Substitutions in a minibinder against a Paenibacillus DUF3024 protein

The target was a DUF3024 domain-containing protein from Paenibacillus.

Target sequence: MDDFTKKRIQKIMNNYTENALPEHIKSQIKVGYKIRGNNVTLFQERQAFRSDQWVQLPIAQFRLAENVWKVYWQDSKNKWHFVDDIEPSENFEAQLEIVNNGHNGVFMLY

Starting minibinder sequence: DDDDERRRRRRRIRERRKWNLAQFLEFLAEELEGMLDGGDDDDDDVEEFVEAIKVLLEMMKKAAEMMKLLEEEDDD

Modelled complex:
Amino acid sequence: MDDFTKKRIQKIMNNYTENALPEHIKSQIKVGYKIRGNNVTLFQERQAFRSDQWVQLPIAQFRLAENVWKVYWQDSKNKWHFVDDIEPSENFEAQLEIVNNGHNGVFMLY
Amino acid sequence: DDDDERRRRRRRIRERRKWNLAQFLEFLAEELEGMLDGGDDDDDDVEEFVEAIKVLLEMMKKAAEMMKLLEEEDDD
């Protein structure tokens, strides 16, 4: 994706991930994102009590193709699947809001 | 045709909900293991232990909500 779009997505995702979770769980559960090419991946990281490891779990992936964002979820075999009842859209914030609201339990932040 | 598409969508949602529940249960088990292994050996960790219990309770609530969503899927 171009630099303008990437910077815009970074601003949106920085604000979102800083404010997504209740304060009381942030010591053990975090939400973050990665941008790789045309893909924006939203993920959870968690560290159990007295564990020395943070485990990263993908929540959703937003893929930009032909000027629209498609929403994907990852199965237990690490394969990504298009969510076909979420219409592709030029509006990234709309797609993020659908994920944030859970889409009937398909997505969970924590 | 429409019924087939609805059935495929319901199956995907059910599979993802089950996966989410499994991840929550795995975390709950790890949380409890940490409490049993570490909390008993250290007298000064009361605050840390209380914070861990708060996280555990929140995750139990999330798991219960996911179980309710799985029940709703069976209305066919």

All structures, and all judgments of whether a change helped or hurt binding, were computed rather than measured.

The first variant, R17Y+E26L+E58Y, was predicted to bind worse than the starting design, which remained the parent, the best design so far and the base for each new variant. In the binder's first helix, Arg17 had hydrogen bonded to the backbone of target Asn104, while Glu26 only grazed target Arg46. Glu58, in the second helix, had bonded to target Tyr110. The variant could not be placed reliably on the target, so its new contacts were unknown.

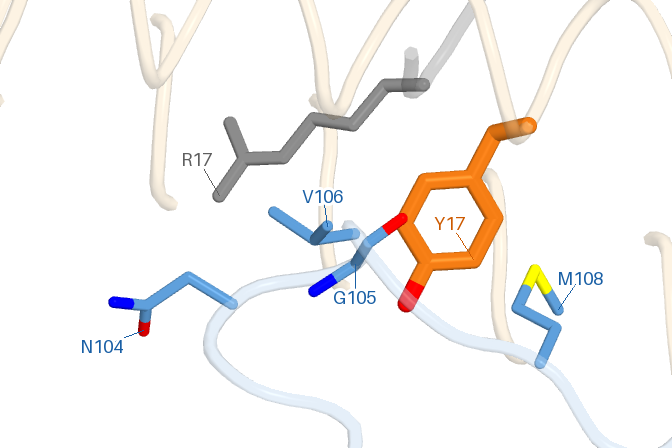
R17Y overlaid on the parent's pose, with the old side chain gray, the new one orange, and target Asn104, Gly105, Val106 and Met108 blue. These views use one predicted model apiece and draw its polar contacts as dashes; some don't hold up in repeat predictions, and the text doesn't count them.

F27Y+M59S also came out behind in the prediction. The binder's Phe27, in the first helix, had rested against target Arg46 and Ala48, and its Met59, in the second, against target Ile29 and Tyr110. A small, polar serine may have given up that hydrophobic packing, although the modelled complex was too uncertain to tell.

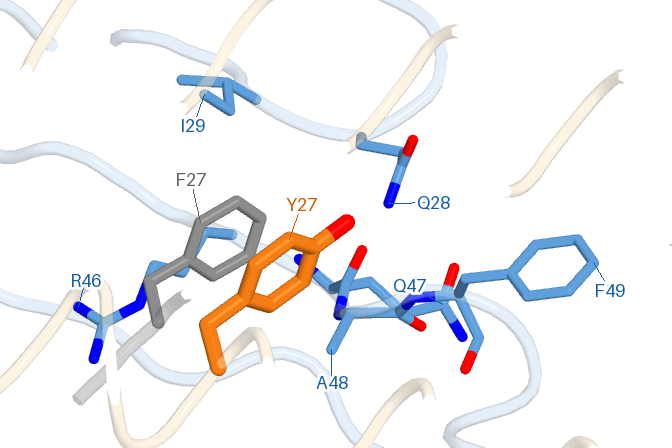
F27Y overlaid on the parent's pose, near target Gln28, Arg46 and Ala48.

Predicted binding was weaker for E48D+K62F+L69K, all in the second helix. Binder Glu48 had lain against target Phe49 and binder Lys62 against target Tyr110, with Leu69 at the binder's margin. No dependable binding geometry emerged to single out a cause.

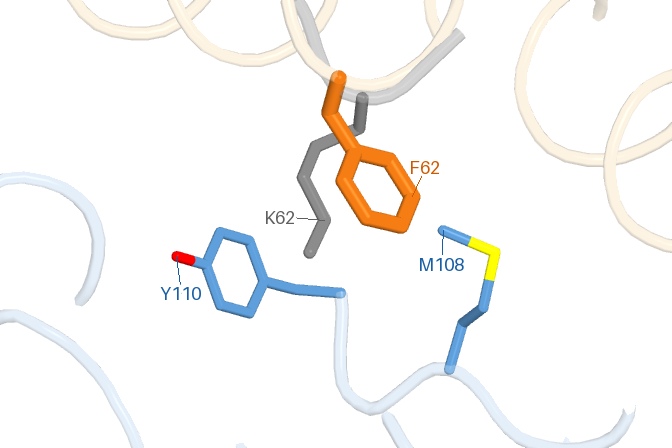
K62F overlaid on the parent's pose, beside target Met108 and Tyr110.

R17Q+A52Y was inferior by the score. It replaced the arginine beside target Asn104 and Gly105, and put a large ring where the second helix's Ala52 had met target Phe49. Crowding was a plausible cause, but the binder's placement was unresolved.

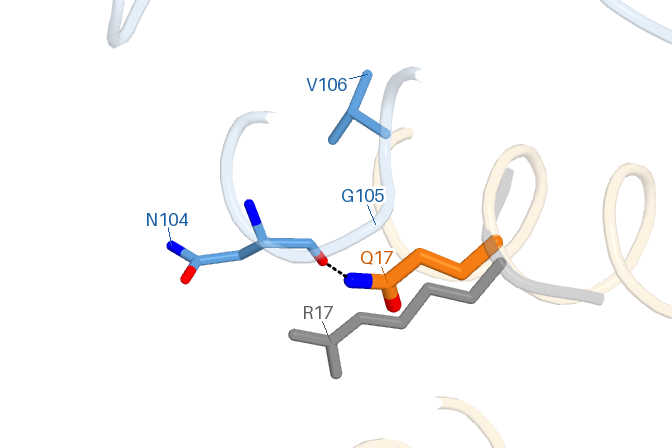
R17Q beside target Asn104, Gly105 and Val106.

R17L+E31Q+V55S was likewise predicted to bind worse. Leucine could not reproduce the side-chain hydrogen bond from binder Arg17 to target Asn104. The first helix's Glu31 had bonded to target Gln28 and the Phe49 backbone, and the second helix's Val55 had touched target Ile25 and Gln28. Without a trustworthy model, the effects could not be separated.

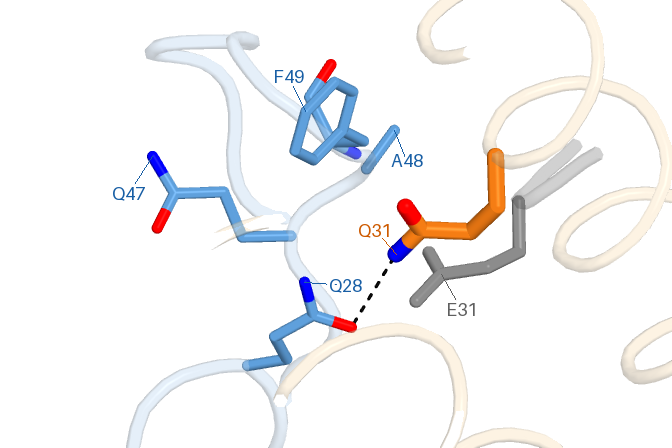
E31Q near target Gln28, Ala48 and Phe49.

E30Q+V55S+E58R came out about level in the prediction and was not kept. The binder shifted, with Gln30 in its first helix hydrogen bonding to target Arg46, and its Ser55 to target His24. Binder Arg58, however, lost the glutamate's hold on target Tyr110, and binder Trp19 left target Ser76. The gains and losses may have cancelled.

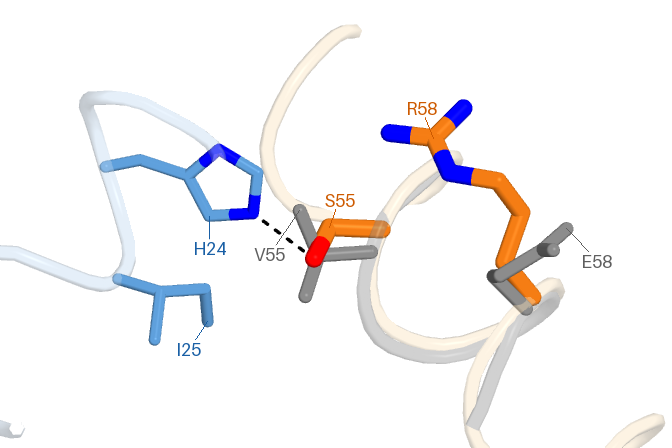
V55S and E58R near target His24 and Ile25, with the old binder overlaid on the new pose.

E30D+E31N+E51N was predicted to bind better and became the parent. In the second helix, Glu51 had only brushed the target, whereas Asn51 hydrogen bonded to target Ser27 and the His24 backbone. Binder Asn31 kept the glutamate's hydrogen bonds and added packing against target Ala48, while binder Asp30 stayed peripheral. Short amides, which both donate and accept hydrogen bonds, may suit this patch, though none of the substitutions was tested alone.

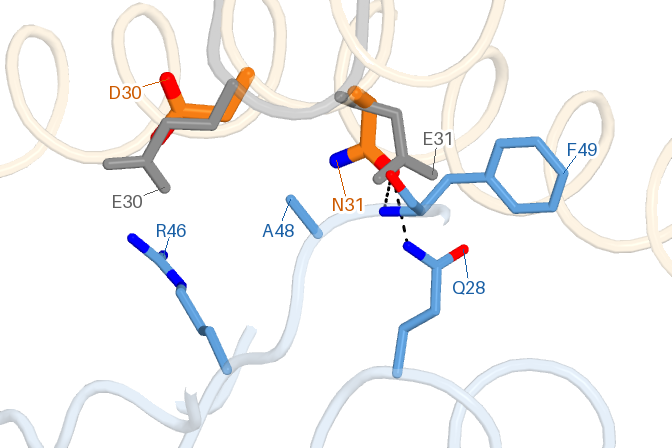
E31N and E30D near target Gln28, Arg46, Ala48 and Phe49.

Predicted binding was far stronger with E15A+F24I+M66Y, which was carried forward. Tyr66, in the second helix, kept methionine's packing against target Gly105 and Met108 and added a hydrogen bond to the Gly105 backbone. In the first helix, Ile24 retained target Met108 but no longer reached Tyr110, and position 15 made no lasting contact either way. Tyrosine's pairing of a ring with a hydroxyl offered a likely explanation, but the credit belonged to the set.

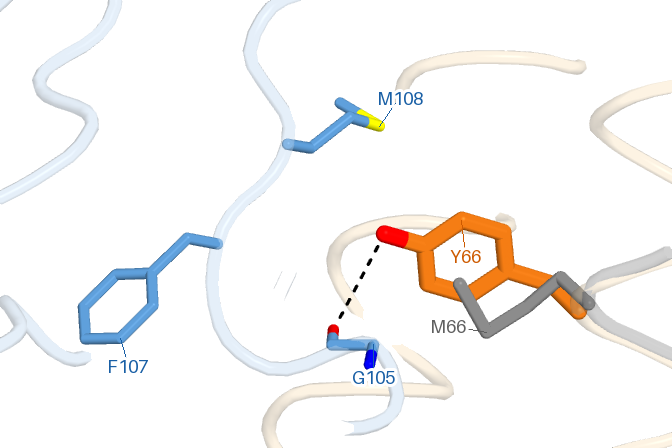
M66Y beside target Gly105, Phe107 and Met108.

R9F+R17D fell far behind this new parent in the prediction. In the first helix, Arg9 had formed a salt bridge with target Asp84, and Arg17 had held the backbone of target Asn104. Neither replacement kept a stable contact. The binder shifted and its Asn20 lost target Gly105 and Met108, suggesting that the arginines had helped seat this helix.

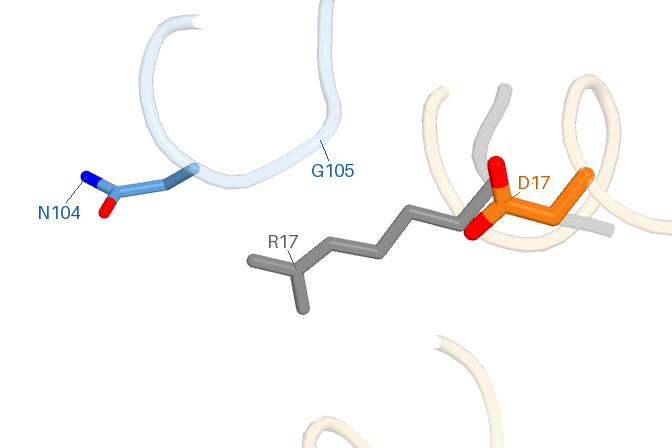
R17D beside target Asn104 and Gly105.

R16E+A52P+E58I was far inferior by the score. The first helix's Arg16 had packed against target Trp73 and Val106 and bonded to nearby backbone, while binder Glu58 had bonded to target His24 and Tyr110. The variant found no convincing placement. Reversed charge, lost hydrogen bonds and a helix-disrupting proline opposite target Phe49 could each have contributed.

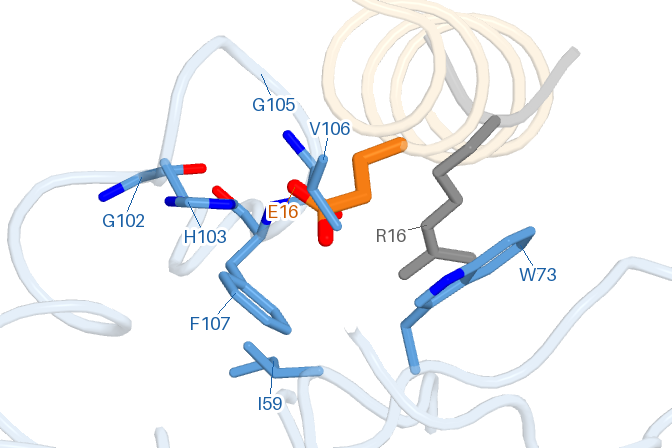
R16E overlaid on the parent's pose, near target Trp73, Gly105 and Val106.

R9F+Q23M+F49D left predicted binding about unchanged, and the parent stayed. Binder Phe9 traded a salt bridge for packing against target Val83, Asp84 and Asp85. The second helix's Asp49 made the opposite trade, leaving target Phe49 for a salt bridge with target Arg50. Met23, in the first helix, kept a backbone hydrogen bond to target Arg46 but lost the side-chain one. Tolerance of Phe9 here cast suspicion on R17D in the earlier pair.

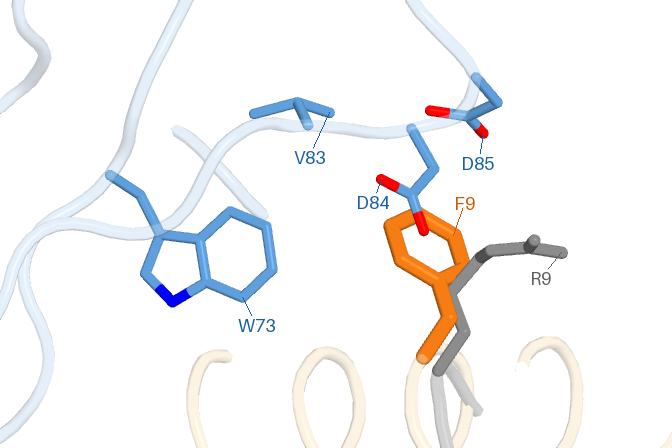
R9F near target Val83, Asp84 and Asp85.

R16A+R17Y came out ahead in the prediction and became the parent. Binder Ala16 still touched target Trp73 and Val106, despite losing arginine's hydrogen bonds. Binder Tyr17 kept the bond to target Asn104's backbone, added one to its side chain, and lay against target Gly105. R17Y had also appeared in the first variant, so its value may depend on its surroundings, or its companions there caused the setback.

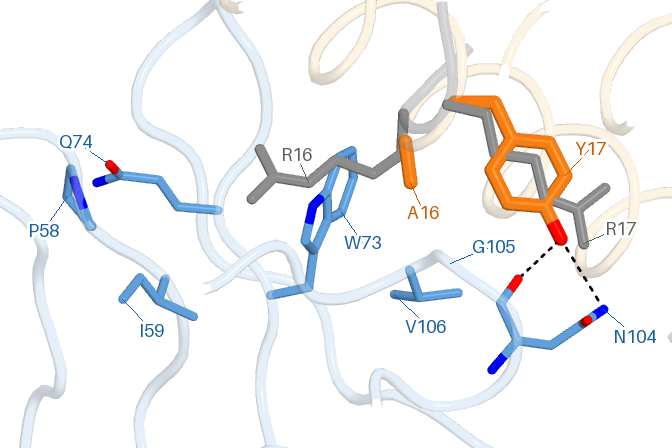
R16A and R17Y near target Trp73, Asn104, Gly105 and Val106.

W19I+E33G, both in the first helix, was predicted to bind far worse. Binder Trp19 had leaned on target Ser76, while binder Glu33 had no consistent partner. Losing the broad ring or loosening the helix with glycine might explain the drop, but the model was too uncertain to decide.

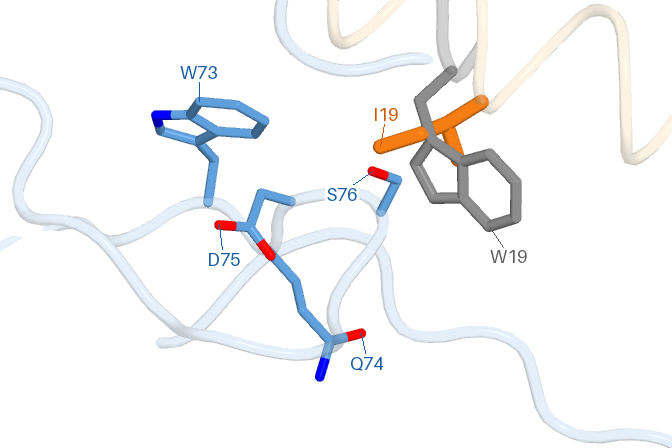
W19I near target Trp73, Asp75 and Ser76.

Predicted binding was far weaker for F27L+G34R+Y66E. Binder Phe27 had nestled among target Gln28, Ile29, Arg46, Gln47 and Ala48, and the backbone of Gly34, late in the first helix, had bonded to target Arg50. Binder Tyr66 had covered target Gly105 and Met108. Removing both rings probably cost packing, though no reliable complex was available to show it.

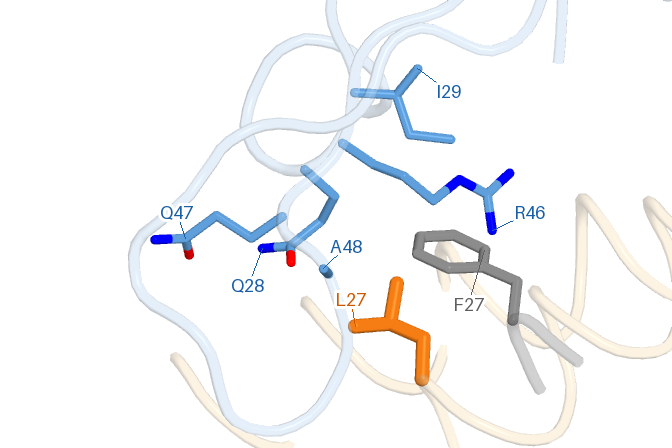
F27L among target Gln28, Ile29, Arg46, Gln47 and Ala48.

G34W+F49V+V55S came out far behind in the prediction. Binder Trp34 met target Phe49 but lost glycine's backbone bond to target Arg50, and binder Val49 no longer held target Phe49. Although binder Ser55 bonded to target Gln28, binder Phe27 lost target Gln47 and Ala48. The bulky tryptophan may have disturbed the fit along this stretch.

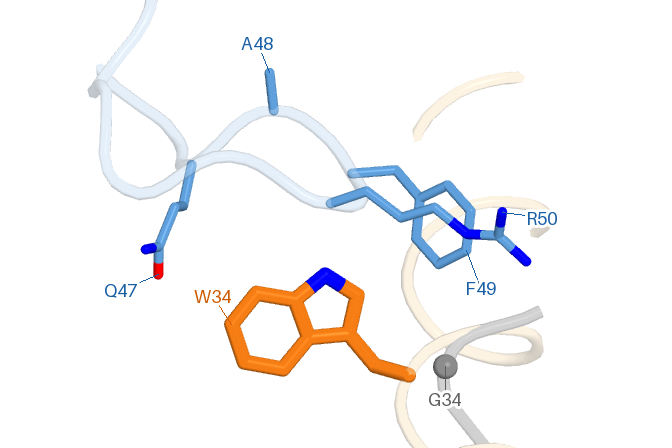
G34W near target Ala48, Phe49 and Arg50.

F27Y+E58V was comparable to the parent by the score and was not adopted. Binder Tyr27 occupied the same site and added hydrogen bonds to target Gln28 and the Gln47 backbone. Binder Val58 exchanged a bond to target His24 for packing against target Tyr110, while binder Asn51 lost its hydrogen bonds, perhaps offsetting the gains. This made M59S the likelier liability in the second variant, although the parent had since changed.

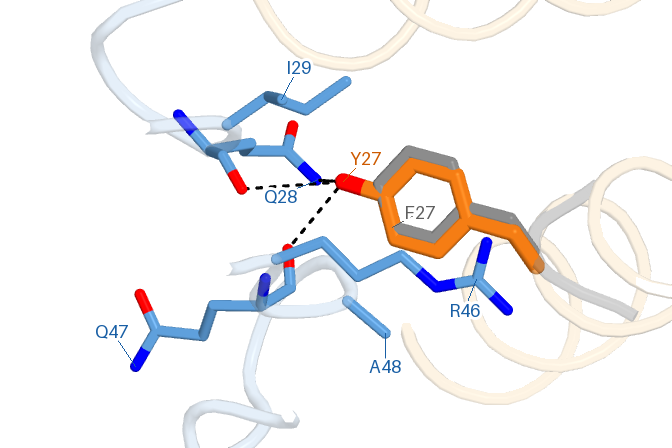
F27Y among target Gln28, Ile29, Arg46, Gln47 and Ala48.

E26D+N51Q+K62R was predicted to bind about as well as the parent, which was retained. Binder Asp26 stayed at the fringe near target Arg46. Binder Gln51 kept the bond to target His24 but lost Ser27, and binder Arg62 kept the bond to target Tyr110's backbone without lysine's packing. Fresh contacts, including binder Met59 against target Ile29, may have compensated.

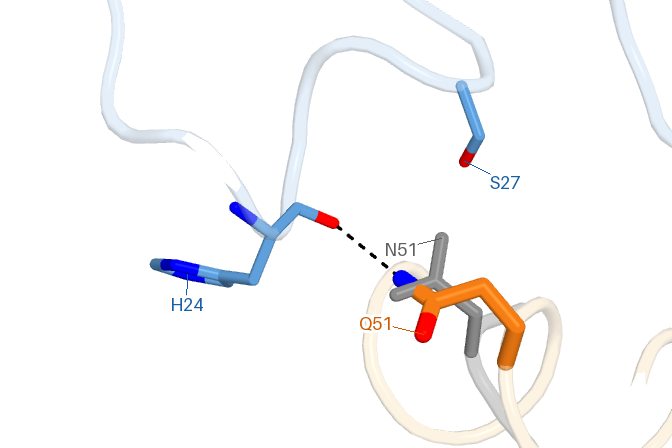
N51Q beside target His24 and Ser27.

F27M+D41E+E48A was far inferior by the score. Asp41, in the binder's loop, had formed a salt bridge with target Arg50, while binder Glu48 had only skimmed target Phe49. The new contacts could not be established, but a flexible methionine may have been a poor substitute for the flat ring at position 27.

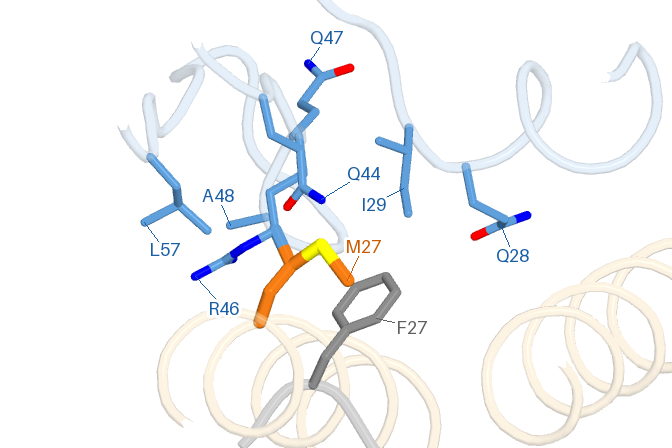
F27M near target Gln28, Ile29, Arg46 and Ala48.

The best design overall carried R16A+R17Y on top of E30D+E31N+E51N and E15A+F24I+M66Y. It was predicted to bind far better than the start, with a confidently modelled interface.

Final sequence: DDDDERRRRRRRIRAAYKWNLAQILEFLADNLEGMLDGGDDDDDDVEEFVNAIKVLLEMMKKAAEYMKLLEEEDDD

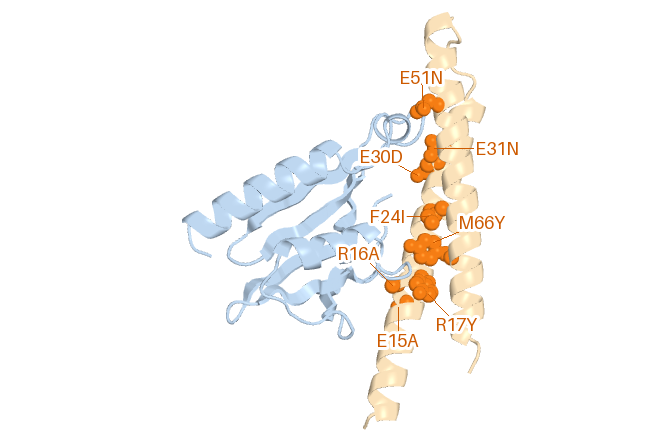
The whole final complex, with the target pale blue, the binder pale orange and side chains that differ from the start as orange spheres.

The predictions favored an aromatic ring at binder position 27, between target Gln28 and Ile29 and the stretch from Arg46 to Ala48, with amides at binder positions 31 and 51 to bond with target Gln28, His24 and Ser27. Along target Asn104 to Met108, they favored a binder with tyrosines at 17 and 66, a small Ala16 and a hydrophobic Ile24 around the retained Asn20. The best design also surrounded target Phe49 with its own Met35, Phe49 and Ala52, met target Tyr110 with Met59 and Lys62, and offered opposite charges to target Asp84 and Arg50.

Because substitutions always came in groups, the warnings are tentative. The predictions disfavored binders that lost the rings at 19, 27 or 66, placed acids at 16 or 17, put bulky residues at 34 or 52, or introduced proline or glycine into a helix.